The target was a DUF2513 domain-containing protein from Hyphomicrobiales. Its binding site lay along a beta strand and took in a neighbouring strand, part of a helix and a short loop.

Target sequence: MDMKLELDLLRELLLYVEEKADRPVSALEDITIEGWTREQIAYHVIIAAEDGLIKAIIDDVPDTEDPDIVNVAYIVNRLTGRGHEMLGVIRAPKHWRWIKAQSSKVGVATVGALFKLGQDYVKMELGLG

Starting binder, a nanobody (VHH): DVQLVESGGGLVQPGGSLRLSCAASGFTFSDYPMGWFRQAPGKEREFIGAINWDGSITFYAVSVKGRFTISRDNSKNTLYLQMNSLRPEDTAVYYCAALPNGNVRDGKYYQYWGQGTLVTVSS

Predicted complex (target, then binder):
Amino acid sequence: MDMKLELDLLRELLLYVEEKADRPVSALEDITIEGWTREQIAYHVIIAAEDGLIKAIIDDVPDTEDPDIVNVAYIVNRLTGRGHEMLGVIRAPKHWRWIKAQSSKVGVATVGALFKLGQDYVKMELGLG
Amino acid sequence: DVQLVESGGGLVQPGGSLRLSCAASGFTFSDYPMGWFRQAPGKEREFIGAINWDGSITFYAVSVKGRFTISRDNSKNTLYLQMNSLRPEDTAVYYCAALPNGNVRDGKYYQYWGQGTLVTVSS
Repeated sequence: MDMKLELDLLRELLLYVEEKADRPVSALEDITIEGWTREQIAYHVIIAAEDGLIKAIIDDVPDTEDPDIVNVAYIVNRLTGRGHEMLGVIRAPKHWRWIKAQSSKVGVATVGALFKLGQDYVKMELGLG
Repeated sequence: DVQLVESGGGLVQPGGSLRLSCAASGFTFSDYPMGWFRQAPGKEREFIGAINWDGSITFYAVSVKGRFTISRDNSKNTLYLQMNSLRPEDTAVYYCAALPNGNVRDGKYYQYWGQGTLVTVSS
């Protein structure tokens, strides 16, 4: 099954990290978010780390019983500055509804494209173009 | 300037032990997960193990698990690799590296690298 960027999951993951990483040295493991599988959550941790939204370390190893399976482990510390900026543009339900409507029309497939849409909404609300 | 300087390499007999050190400067050492890699002649660089920013969690390649131990002393900005039960196939140049973010096993995510220290395991 091909993993893909689920916009609702990315948003929920960033909100989860903001809420749970309330100490200078946090180590979030085994994140659970209702409605999403462990595999989907791990995939989004990888994407968020690769795009610099969270500070995390990731370990992927072949399964000891089936070498065709790769087990992913992660430890999430906190949101980065870029992660806070992303939340700043996607957190509000009104912003999020607009962003999702636009993403359905253009087929948003990347974190960068999502951030761009969030910035566009802010510009629209402020009358900046 | 960021520097990572490995030391402690040398010649050792099979079954022997060595302790490598990696002295870090020029960055906030305690913010970085750290890793050890090695490269044998004619081979690609291989992940050995890693340790998170505060030293509480370690990761190891299967080939060294149970024989090698990674530790760090953030007050001294130093990373360590204790190598026990050494085998001829452990012969390589050993590198320490600093990970700003991401996958511990993939060298492309490591930002700062040392110049390496040679370990030779031979009769």

Every statement about binding here rests on a predicted interface, with structures and outcomes alike computed rather than measured. Numbering is sequential along each chain and follows no antibody scheme.

In the starting model, the binder's CDR3 formed backbone hydrogen bonds with target A56 and I58, while CDR1 and CDR2 together covered target I57, I75 and N77. Each trial made one or more swaps in the incumbent, the best design up to that point.

## Trial 1: N103->F

Binder N103, in CDR3, had hydrogen-bonded to target D60. Introducing N103->F increased predicted affinity, and the variant became the incumbent. The ring lay against target I46, E50, I58 and D60. Covering the two isoleucines was probably worth more than the lost polar contact.

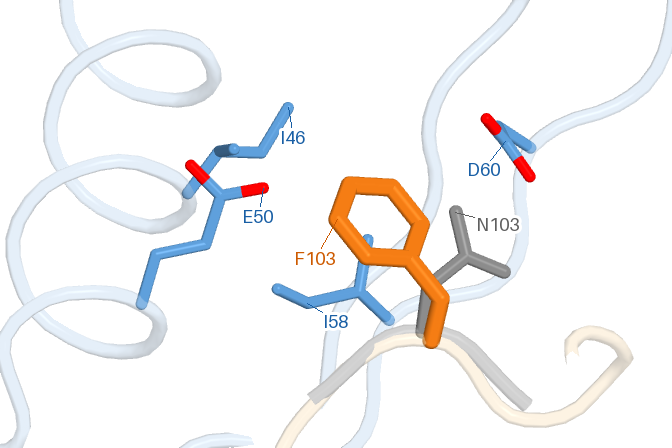
N103->F beside target I46, E50, I58 and D60, with the old side chain in gray, the new one in orange and target residues in blue. Only one of the repeated predictions is pictured each time, with dashes for its possible hydrogen bonds; some don't hold up in repeat predictions, and the text doesn't count them.

## Trial 2: G102->A + F103->I

Binder G102 had paired with the backbone of target A56 and I58, and F103 had covered the patch around target I46. The binder bearing G102->A + F103->I was predicted to fall far short of the incumbent. It could not be placed reliably on the target, so its contacts were unknown. Crowding at the strand and loss of the ring may both have contributed.

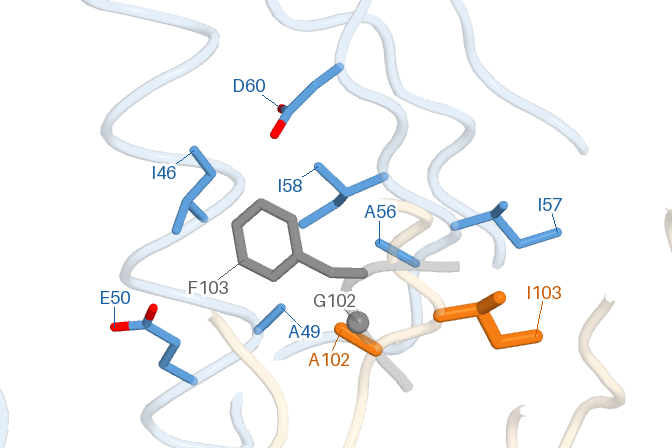
G102->A + F103->I near target I46, A56, I58 and D60.

## Trial 3: N101->F + F103->K

Binder N101 had hydrogen-bonded to the backbone of target A49, I54 and A56, while F103 had rested on target I46, E50, I58 and D60. For this binder, N101->F + F103->K hindered predicted binding. F101 leaned on target A49 and E50, and K103 touched target I58 and formed a salt bridge with target D60. These contacts apparently could not replace the amide's hydrogen bonds and the ring at 103, though neither swap was tested alone.

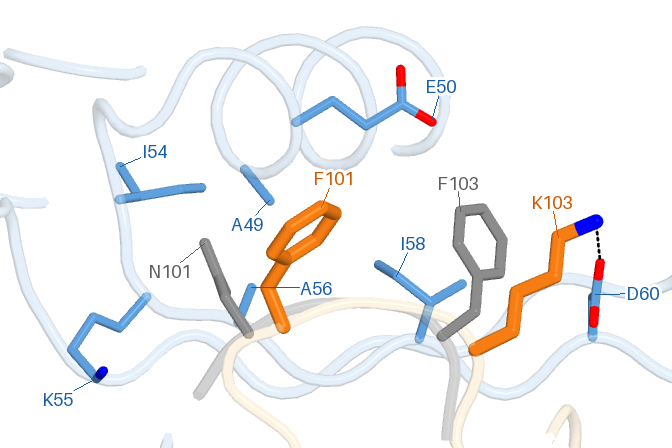
N101->F + F103->K with target A49, E50, I54, A56, I58 and D60.

## Trial 4: G102->Y

Binder G102 had met target A56 and I58 through its backbone. When G102->Y was tried, modelled binding dropped. The tyrosine kept that pairing, pressed against target A49 and E50, and added a hydrogen bond to the backbone of target A49. The contacts did not explain the loss, although glycine may allow a loop shape that strains other residues.

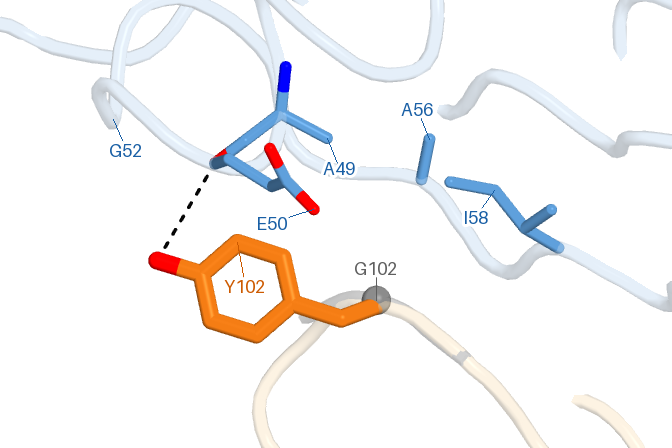
G102->Y among target A49, E50, G52, A56 and I58.

## Trial 5: G102->P + R105->L

Binder G102 had paired with the target strand, and R105 had formed a salt bridge with target D59. G102->P + R105->L yielded a binder predicted to grip far less firmly than the incumbent. No dependable bound structure emerged. Proline lacks a backbone NH for strand pairing and leucine cannot form a salt bridge, so either could have done harm.

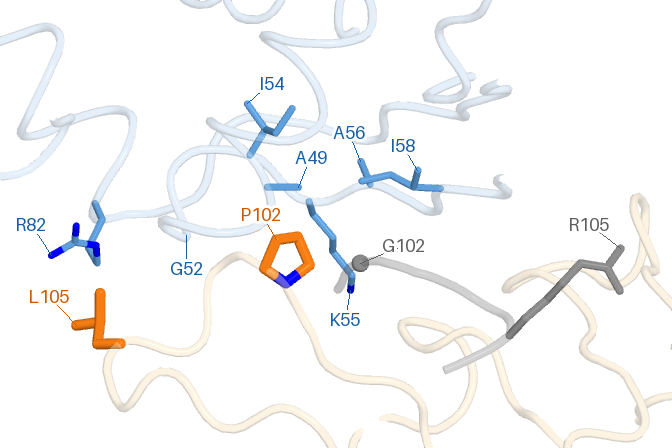
G102->P + R105->L laid onto the earlier design's pose, near target A49, K55, A56 and I58.

## Trial 6: F103->R

Binder F103 had contacted target I46, E50, I58 and D60. With F103->R, predicted binding weakened. Arginine touched target I58 and paired its charge with target D60, but missed target I46 and E50. This suggested that the patch rewarded hydrophobic coverage more than a salt bridge.

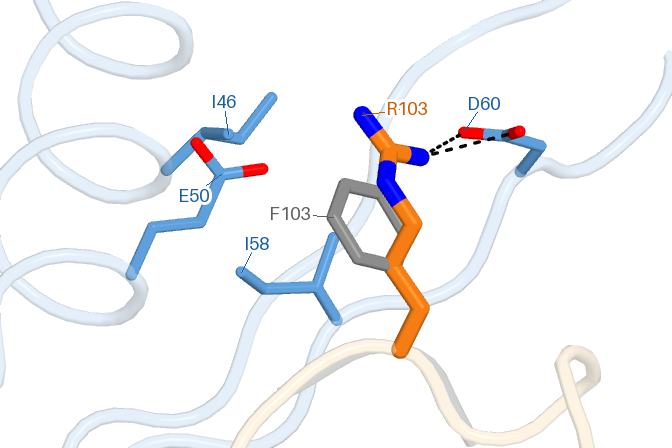
F103->R facing target I46, E50, I58 and D60.

## Trial 7: P100->D

Binder P100, in CDR3, had only grazed target K55. Introducing P100->D raised computed affinity, and the swap was carried forward. D100 made a backbone hydrogen bond to target K55, and binder L99 settled against target I57. Removing proline's constraint may have let the loop fit more closely, and a negative charge near the lysine plausibly helped.

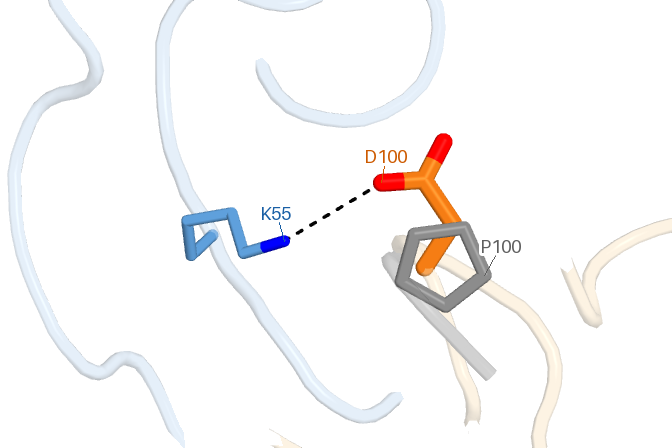
P100->D next to target K55.

## Trial 8: G102->A + F103->L + Y109->F

In CDR3, binder G102 had paired with target A56 and I58, F103 had covered target I46, I58 and D60, and Y109 had hydrogen-bonded to target E50. The binder bearing all three swaps underperformed the incumbent in the prediction. A102 touched both strand residues but lost the hydrogen bond to target A56. L103 reached only target E50 and I58, F109 merely rested on target E50, and binder N101 no longer packed against target A49. Poorer strand pairing and a smaller side chain at 103 were plausible causes, but could not be separated.

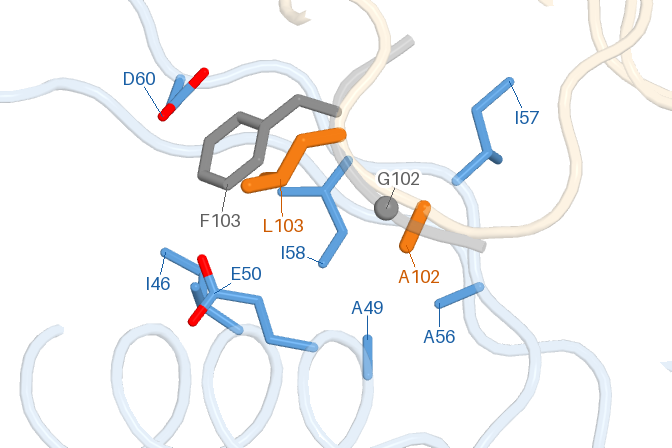
G102->A + F103->L beside target I46, E50, A56, I58 and D60.

## Trial 9: W53->S

Binder W53, in CDR2, had lain across target I57, I75 and N77. For this binder, W53->S was about neutral for predicted binding, and the incumbent stayed. Serine made no lasting contact with the target, so the large indole had apparently contributed little net binding.

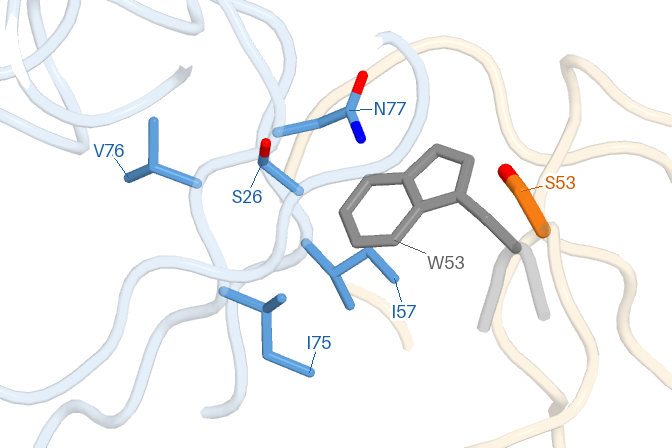
W53->S near target S26, I57, I75 and N77.

## Trial 10: N101->D

Binder N101 had hydrogen-bonded to the backbone of target A49, I54 and A56. N101->D was tried, and modelled binding fell sharply. Aspartate lost those bonds and simply lay against target K55, while binder R105 picked up contact with target V61. Asparagine's amide can donate hydrogen bonds to backbone carbonyls, whereas a similarly sized carboxylate cannot and was probably repelled by them.

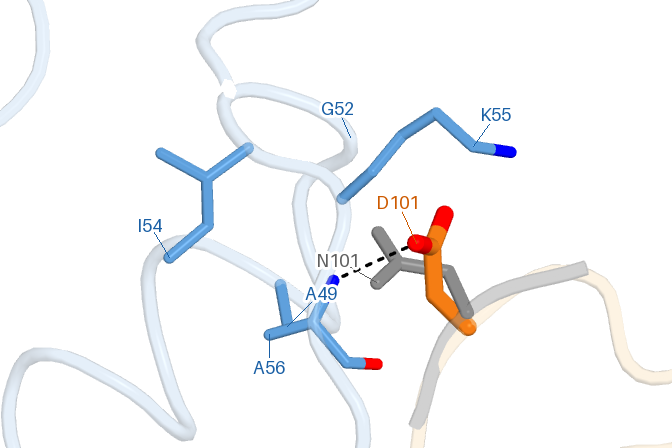
N101->D among target A49, G52, I54, K55 and A56.

## Trial 11: P33->N + D100->E + F103->R

Binder P33, in CDR1, had touched target I57, D100 had hydrogen-bonded to target K55, and F103 had covered target I46, I58 and D60. The three swaps yielded a binder expected to grip much less firmly than the incumbent. N33 still met target I57, but binder L99 lost it, and E100 scarcely reached target K55. R103 formed salt bridges with target E50 and D60 yet left target I46 uncovered. F103->R had already hurt alone, and a looser fit around 99 and 100 may have deepened the loss.

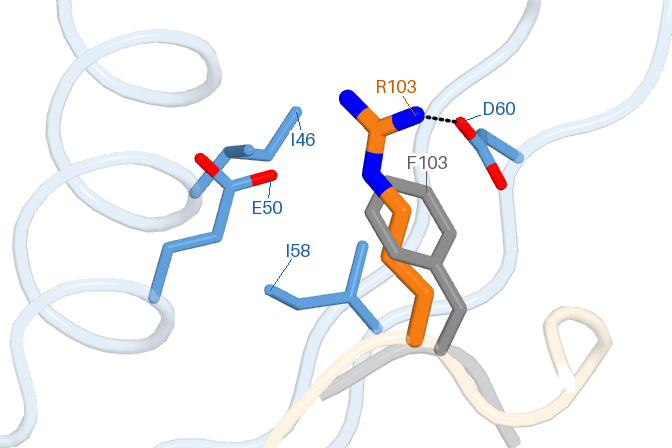
F103->R with target I46, E50, I58 and D60.

## Trial 12: I57->F + L99->F + V104->I

The binder's own I57, in CDR2, had touched target I75. In CDR3, L99 had met target I57, and V104 had met target I57 and D59. With I57->F + L99->F + V104->I, predicted binding improved, and all three were kept. Those contacts persisted, as did the backbone bond from 104 to target I58, and F57 also reached target E29. Larger hydrophobic side chains probably filled the interface better, though no single swap could be credited.

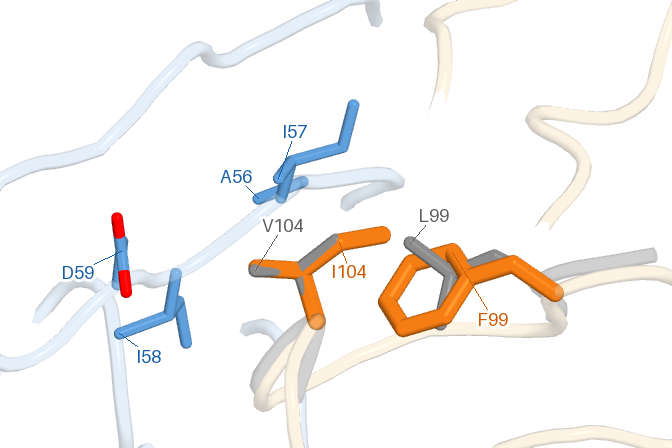
L99->F + V104->I along target A56, I57, I58 and D59.

## Trial 13: F103->N

Binder F103 had sat against target I46, I58 and D60. Restoring the starting residue through F103->N decreased predicted affinity. Asparagine only brushed target I58 and D60, which supported the value of a hydrophobic ring here.

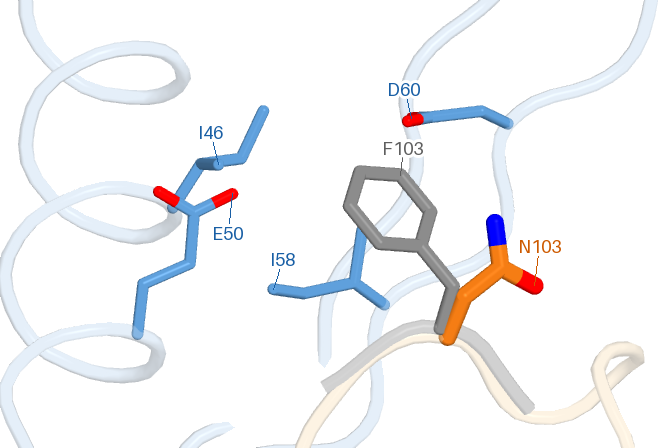
F103->N opposite target I46, E50, I58 and D60.

## Trial 14: W53->R + F59->Y

In CDR2, binder W53 had covered target I57, I75 and N77, and F59 had touched target I57 and D59. The binder bearing W53->R + F59->Y was predicted to perform much like the incumbent and was not kept. R53 hydrogen-bonded to the backbone of target P24 and touched target N77, while Y59 preserved the phenylalanine's contacts. Binder N101 lost its packing against target A49. Gains and losses may have roughly cancelled.

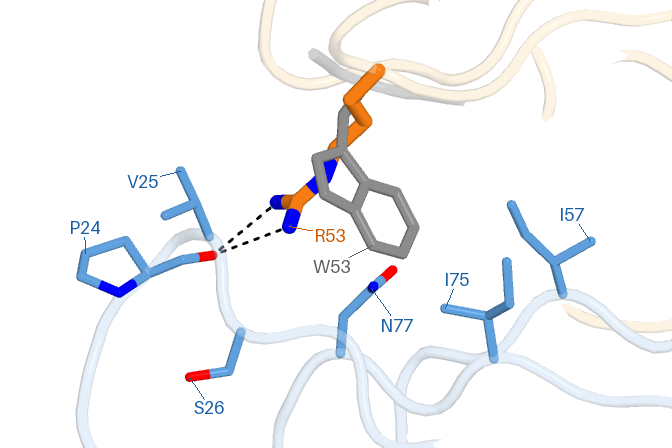
W53->R near target P24, I57, I75 and N77.

## Trial 15: W53->R + Y109->N

Binder W53 had rested on target I57, I75 and N77, and Y109 had hydrogen-bonded to target E50. For this binder, W53->R + Y109->N helped predicted binding, and both were kept. R53 hydrogen-bonded to target N77 and the backbone of target P24, and lay against target V25 and N77. N109 had no stable partner on the target, and binder N101 again lost its packing against target A49. The arginine's fuller contacts may have helped, but W53->R had brought no gain alongside F59->Y, so the credit belonged to the pair.

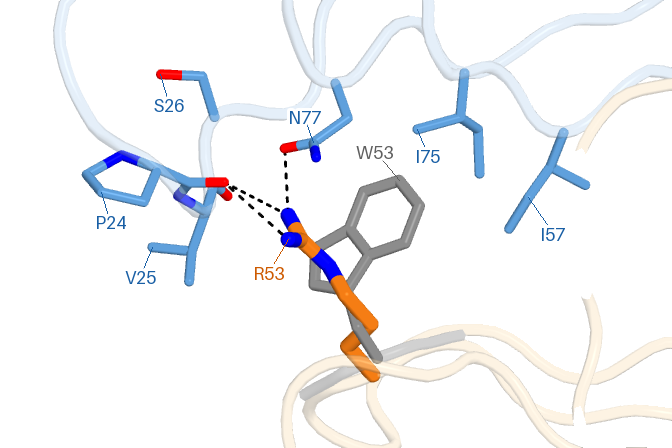
W53->R beside target P24, V25, S26 and N77.

## The resulting design

The variant from trial 15 was the best overall. It had a confidently modelled interface and was predicted to bind far better than the start. It carried W53->R + I57->F + L99->F + P100->D + N103->F + V104->I + Y109->N.

Final sequence: DVQLVESGGGLVQPGGSLRLSCAASGFTFSDYPMGWFRQAPGKEREFIGAINRDGSFTFYAVSVKGRFTISRDNSKNTLYLQMNSLRPEDTAVYYCAAFDNGFIRDGKNYQYWGQGTLVTVSS

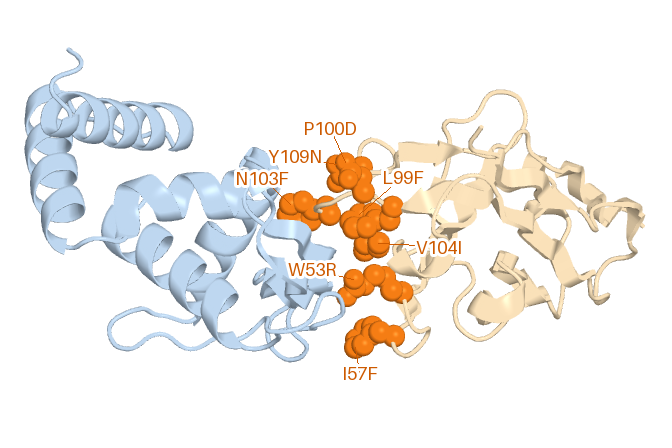
The whole final complex, with the target in pale blue, the binder in pale orange and side chains that differ from the start as orange spheres.

## What the target wanted

The predictions favored a CDR3 lying closely along the target strand. Binder 101 called for asparagine to hydrogen-bond with the target backbone, 102 for glycine to pair with target A56 and I58, and 103 for phenylalanine to cover target I46 and I58. In the final model, salt bridges flanked this core, from binder D100 to target K55 and from binder R105 to target D59.

Around target I57 and I75, the predictions favored larger hydrophobic residues at binder 57, 99 and 104, taken as a group. Binder 53 was tolerant, and arginine there was favored together with asparagine at 109. They disfavored aspartate at 101, every variant that replaced glycine at 102, and polar or charged residues at 103, even those that gained a salt bridge.